Substitutions in a minibinder against a Streptomyces CopG domain protein

The binder covered a surface of helices and loops on its target, a ribbon-helix-helix CopG domain-containing protein from Streptomyces. This surface mixed basic side chains with aromatic rings and prolines.

Target sequence: MRMNISVPDALAEQVRARELPISAICQEALRNAVERDRARQNVMSDLTAVVERLRGTIGDRDRERLRSDRELREEGRDDGIAWARDYATAAELKYLVSYGSGKERRGSNPLRSLFPFLSDKRNEKVTHIPPIKAEDPYWGGFIGGAGEVWNAVADQLR

Starting binder, 92 residues: LSAEDRRLLRRVMEEAFQDDAELLAAERLTPAQARAQLVAYEQEDGPDPDDPGVVSFLIVIRDRRNGMRFAVLVQVDGEDRPYVEGMTRLLD

Predicted starting complex, target first:
């Protein structure tokens, strides 16, 4: 089956001038991408089965704690998406995503837009936000959700 | 404030706040004052206020987009790197 792709003129000129084997190169790249995706799916399926088996051995107290962390992480994710979408500047979003990558940042967070966001969400005047800790379930989720927005738009902001 | 202090604060405003905030006020803190502020903000990481190269300030800024004012604890290390250690939104 034939497939069509768009190639920028400058790149097309270089490819033609060097007489590159376009079909072979593209086929190998596509083959590698399909294989990588298949391998990733297989690993995720295996991990799911292991997680389900381990859950069957968790006691009630431990199960309740794990559910609470998961619920906090999901709330955090939803909030991080909403903040990144409606409140954050590009600079704040980039800073927060970099913080979650484990790279050391300059001290705390200069995220002024968190204040109006949390104030609106909680229907109260928030005047203080403790240091954001990525290992906290809520804030870890928040960073992850903001990261989803960042990944969706970063190429367009270049 | 000395000329050096003003240079450091200009760097803080440029690197941590860019063009989005206006510096309204600043006070250089002694190491003891800075440590007390770090405790109040629950900040456990960052430059040691007792390090000879570390300078600490309490500043007041205004967000240019929405007019909100903040009291901000900032530190600058011996490599002139700014750290924002804590913020308090000032209510009108």

All structures and binding outcomes were computed, and none was measured. Each round altered the binder and compared the variant with the best design so far, called the reference.

Round 1. Two loop residues were changed, A to P at position 16 and L to F at position 91. A16 had grazed target P110, and L91 had rested against target K125 and T127. The variant's predicted hold on the target was firmer, and it became the reference. Both new residues kept the same partners. Binder R65 no longer lay near the like charge of target R112, although binder Y83 and R89 lost their packing against target R106 and T127, respectively. A stiffer loop or a broader side chain at 91 may have helped, but the effects were not separated.

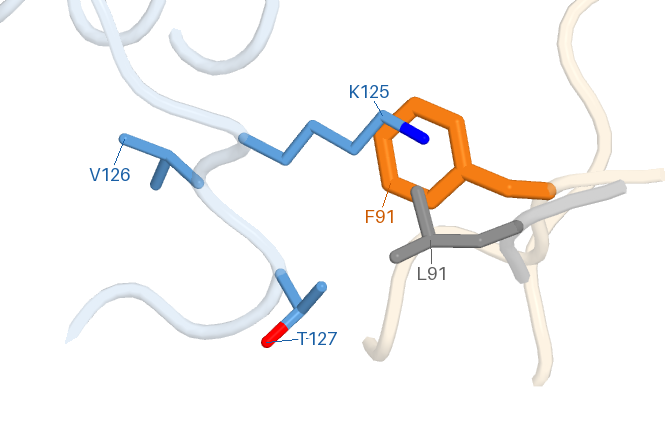
L to F at position 91 beside target K125, V126 and T127, with the old side chain gray, the new one orange and target residues blue. Dashes in these pictures mark polar contacts in a single prediction; a bond that most other predictions lack is treated as absent in the text.

Round 2. The substitutions were D to L at position 63, in strand 2, and F to A at position 70, in strand 3. D63 had formed a salt bridge with target R112, and F70 had lain against target R112 and F115. With these introduced, predicted binding declined sharply, and no reliable bound arrangement emerged. The arginine probably suffered from losing a countercharge and a neighboring ring together.

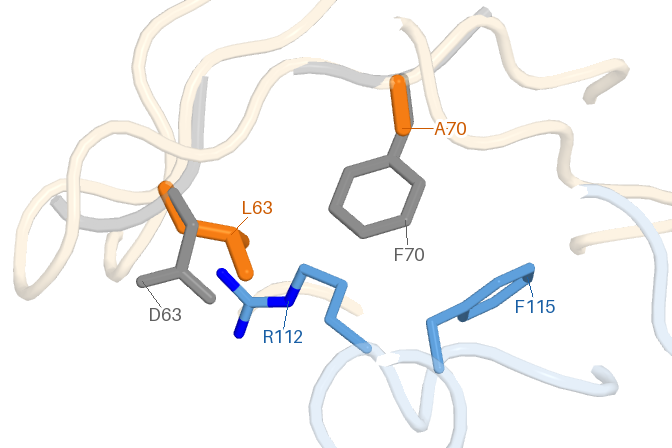
D to L at position 63 and F to A at position 70, laid onto the earlier pose near target R112 and F115.

Round 3. P to L at position 47 altered a loop residue with no persistent target contact. Predicted binding moved steeply downward. L47 brushed target R105, which also gained a hydrogen bond from the backbone of binder D45 and contact with binder Y83. Binder V84 lost its backbone hydrogen bond to target S108. These mixed changes did not clearly explain the decline.

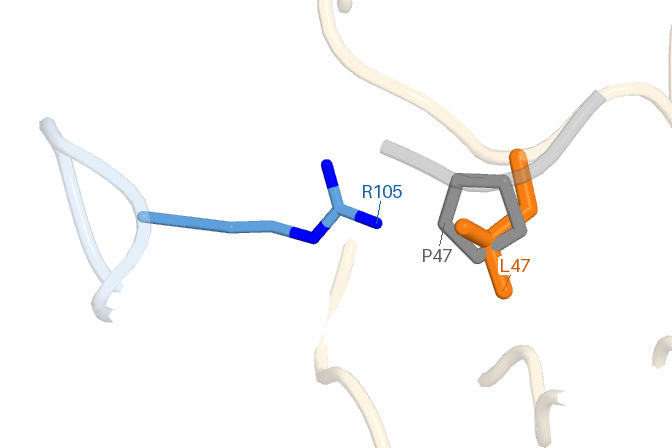
P to L at position 47 near target R105.

Round 4. F to D at position 17, in a loop, accompanied F to Y at position 70. F17 had contacted target P110 and R112, and F70 target R112 and F115. The model suggested that the pair severely hindered recognition, and it could not place the binder with certainty. Both substitutions brought polar groups into hydrophobic contacts, where shedding water may have been costly.

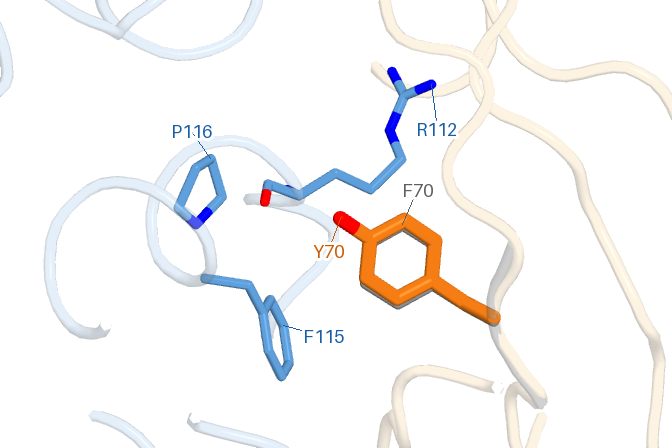
F to Y at position 70, laid onto the earlier pose near target R112, F115 and P116.

Round 5. The variant carried R to M at position 65, in a loop, and M to V at position 87, in strand 4. R65 had touched target T89 and hydrogen-bonded to target S113, while M87 had lain across target P110, R112 and F115. Predicted binding dropped heavily, leaving no dependable pose. Methionine lacks arginine's hydrogen-bond donors and valine lacks methionine's reach, so either could have been responsible.

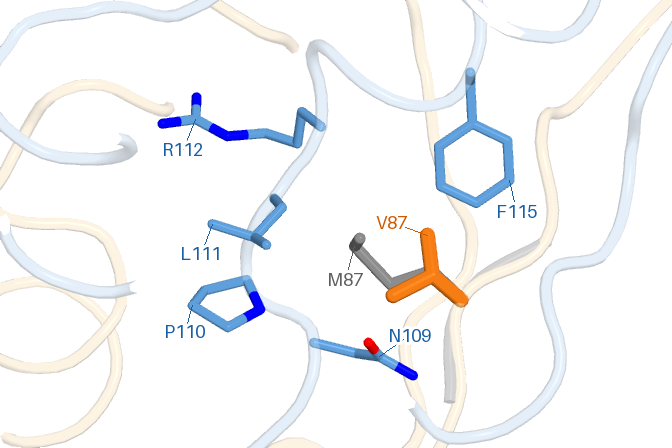
M to V at position 87, laid onto the earlier pose beside target P110, R112 and F115.

Round 6. A to T at position 71 changed a strand 3 residue that had no regular contact with the target. The variant was predicted to adhere better than the reference and replaced it. T71 made no lasting contact either, and binder V84 lost its backbone hydrogen bond to target S108, so the contacts did not explain the gain. Threonine favors β-strands and may have steadied the sheet carrying F70.

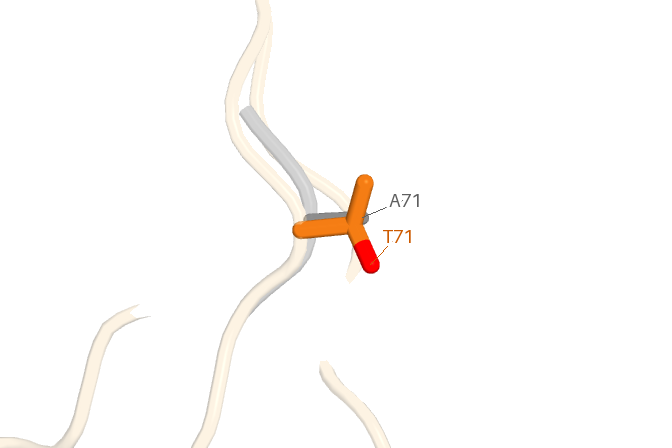
A to T at position 71, with no target residue close enough to draw.

Round 7. M to A at position 87 was combined with F to L at position 91. M87 had spanned target P110, R112 and F115, and F91 had met target K125 and T127. The modelled hold was far looser, with no trustworthy placement of the binder. Because the starting design had docked with L91, the shortened side chain at 87 was the likelier cause, though it was not tested alone.

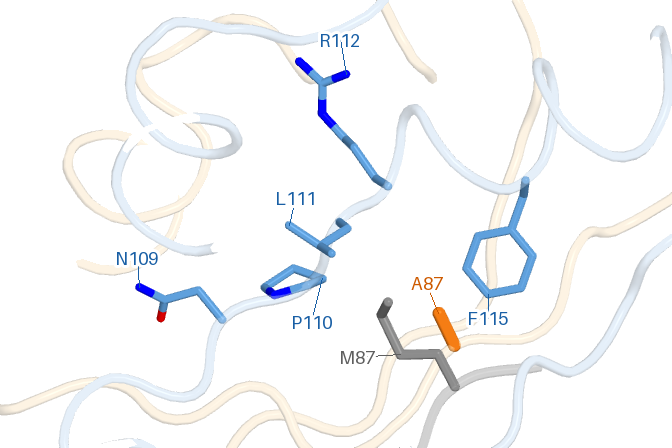
M to A at position 87 beside target P110, R112 and F115.

Round 8. The substitutions were Q to N at position 43, in a loop, and R to F at position 89, in strand 4. Q43 had skimmed target R105 and P131. R89 had leaned on target F115 and shared a main-chain hydrogen bond with target T127. Once these were introduced, expected binding declined greatly. N43 lightly touched target S108 and P131, while F89 kept both interactions and added packing against T127. Binder F91 reached target V126, but binder M68 lost target R112. That loss may have mattered, although the contacts explained the large decline poorly.

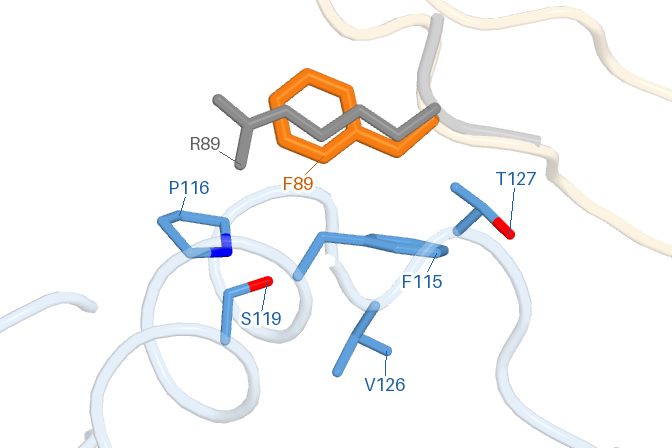
R to F at position 89 near target F115, V126 and T127.

Round 9. P to L at position 47 was tested on the reference that now carried T71, where P47 still lacked a persistent target contact. Predicted binding showed no clear movement, and the reference was retained. L47 stayed off the target, and binder E44 gained a salt bridge to target K133. The contrast with round 3 suggested that the effect of leucine depended on the rest of the binder.

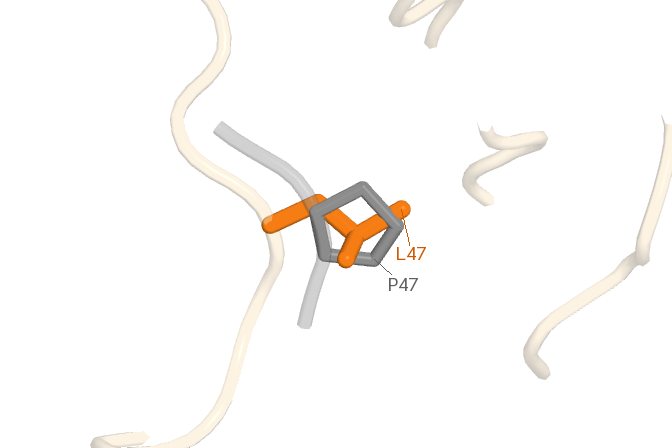
P to L at position 47, with no target residue within drawing range.

Round 10. G to R at position 46, in a loop, was paired with F to Q at position 91. G46 had grazed target R105, and F91 had rested on target K125 and T127. The model indicated that recognition was strongly hindered. R46 made no stable contact and Q91 only brushed K125, although binder Q43 settled against target P131. Lost hydrophobic contact at 91, or a positive charge introduced near R105, could have accounted for this.

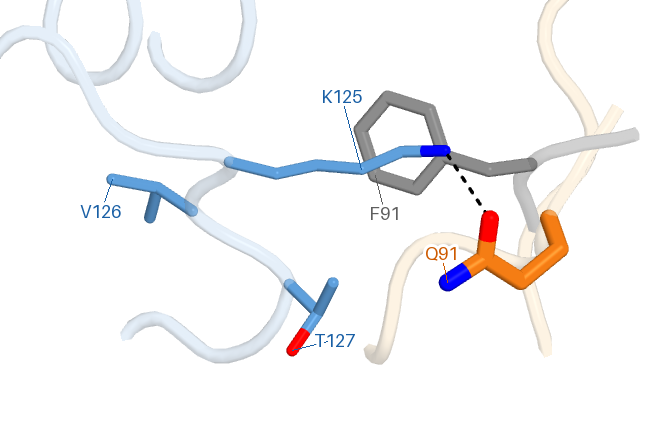
F to Q at position 91 near target K125, V126 and T127.

Round 11. F to P at position 17 came with A to K at position 40, in helix 2. In this reference, F17 had contacted target P110, and A40 had lightly touched target H128. Computed binding rose, and the variant became the reference. P17 nestled against target A91, E92, Y95 and P110, and binder Q18 gained a hydrogen bond to target R112. K40 remained marginal to H128. The compact, nonpolar proline may have seated the loop more closely, though a contribution from K40 was not excluded.

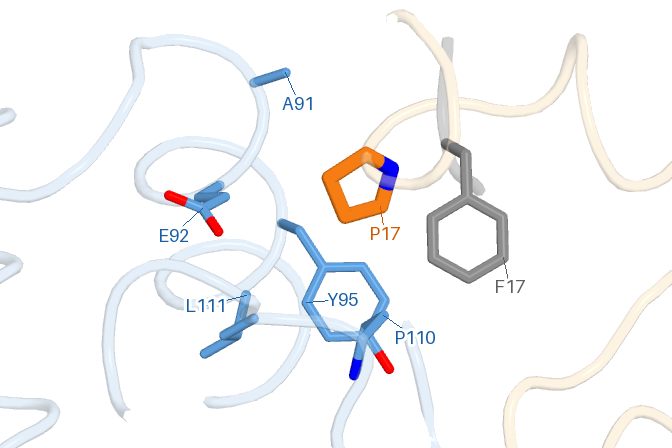
F to P at position 17 near target A91, E92, Y95 and P110, with the old binder laid onto the new pose.

Round 12. The changes were D to W at position 45, in a loop, and T to N at position 88, in strand 4. The D45 backbone had hydrogen-bonded to target R106, and T88 had skimmed target T127. The variant was predicted to adhere much worse than the reference. W45 lay against target R105 without the R106 bond, N88 made no regular contact, and binder V84 lost its packing on target P110. The bulky ring may have displaced the loop, or asparagine may have weakened the strand.

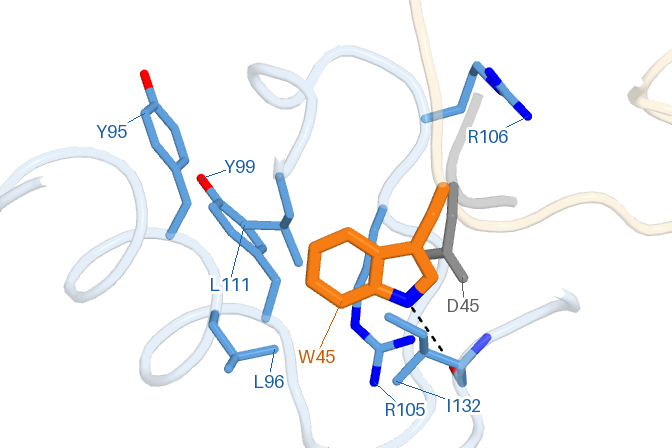
D to W at position 45 near target R105 and R106, with the old binder laid onto the new pose.

Round 13. F to Y at position 70 was combined with F to L at position 91. F70 had adjoined target R112 and F115, and F91 target K125 and T127. The predicted hold was much looser. The binder shifted, neither new residue kept a steady contact, and binder M68 lost target R112. Given round 4 and the earlier tolerance of L91, the added hydroxyl at 70 was the more plausible cause.

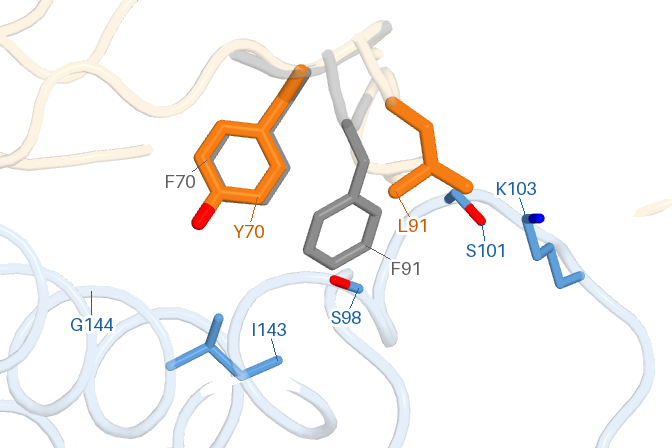
F to Y at position 70 and F to L at position 91, with the old binder laid onto the new pose and target S98, S101, K103, I143 and G144 drawn.

Round 14. The variant had Y to E at position 41, in helix 2, and M to E at position 87. Y41 had brushed target H128 and P131, and M87 had covered target P110, R112 and F115. With these in place, modelled binding declined steeply, and no credible complex formed. Despite the nearby arginine, a charge at 87 probably suited the proline and phenylalanine poorly, though E41 may also have contributed.

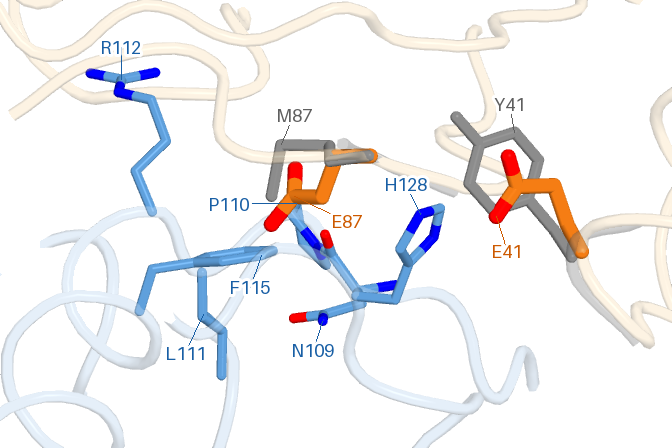
Y to E at position 41 and M to E at position 87, laid onto the earlier pose near target P110, R112, F115 and H128.

Round 15. E to Q at position 42, in a loop, accompanied M to N at position 68, in strand 3. E42 had grazed target P130 and P131, and M68 had lain against target R112 and P116. Predicted binding went far downward, and the binder's placement became uncertain. Short, polar asparagine was probably a poor replacement for methionine's nonpolar surface, although the lost charge at 42 was not tested separately.

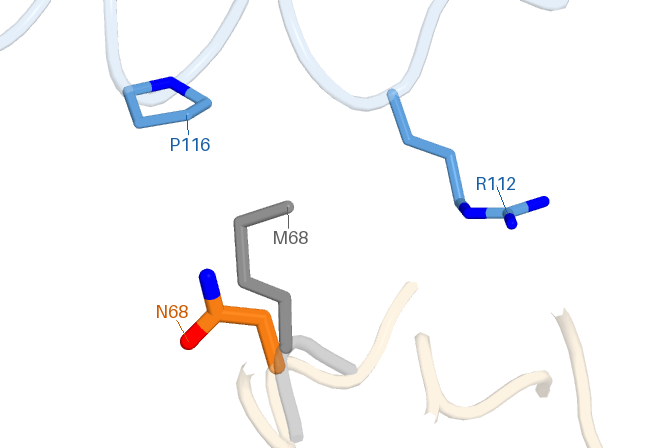
M to N at position 68, laid onto the earlier pose near target R112 and P116.

The best design was that of round 11, which carried P16, P17, K40, T71 and F91. Its modelled interface was confident, and its predicted binding far exceeded that of the start.

Final sequence: LSAEDRRLLRRVMEEPPQDDAELLAAERLTPAQARAQLVKYEQEDGPDPDDPGVVSFLIVIRDRRNGMRFTVLVQVDGEDRPYVEGMTRLFD

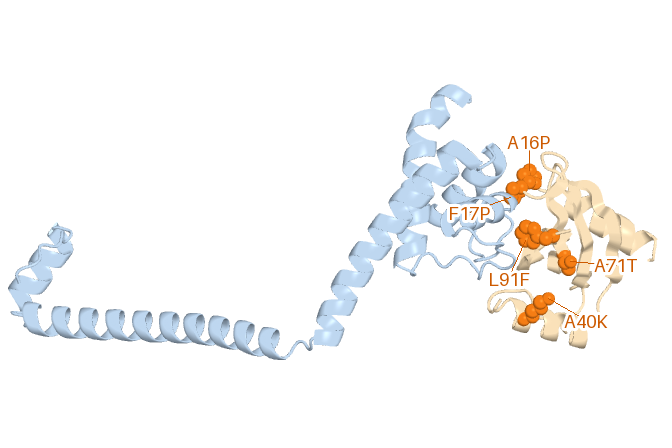
The final complex, with the target pale blue, the binder pale orange and side chains that differ from the start as orange spheres.

The predictions favored a binder built around target P110, R112 and F115, although most positions were tested only in pairs. Binder F70, M87 and M68 supplied a nonpolar ring and long, flexible side chains over this patch and target P116. Target R112 also received a salt bridge from binder D63 and hydrogen bonds from binder Q18 and D19. At the margins, the favored design set a compact proline at 17 against target Y95 and its neighbors, an aromatic ring at 91 against target K125 and T127, and a hydrogen-bond donor at 65 against target S113. Binder D45 and E85 engaged target R106, backbone hydrogen bonds joined binder V84 and R89 to target S108 and T127, and threonine was preferred to alanine at 71, off the interface. The predictions argued against shorter or more polar side chains at 68, 70 and 87, loss of the acid at 63, polar residues at 17 and 91, and added bulk at 45 and 46.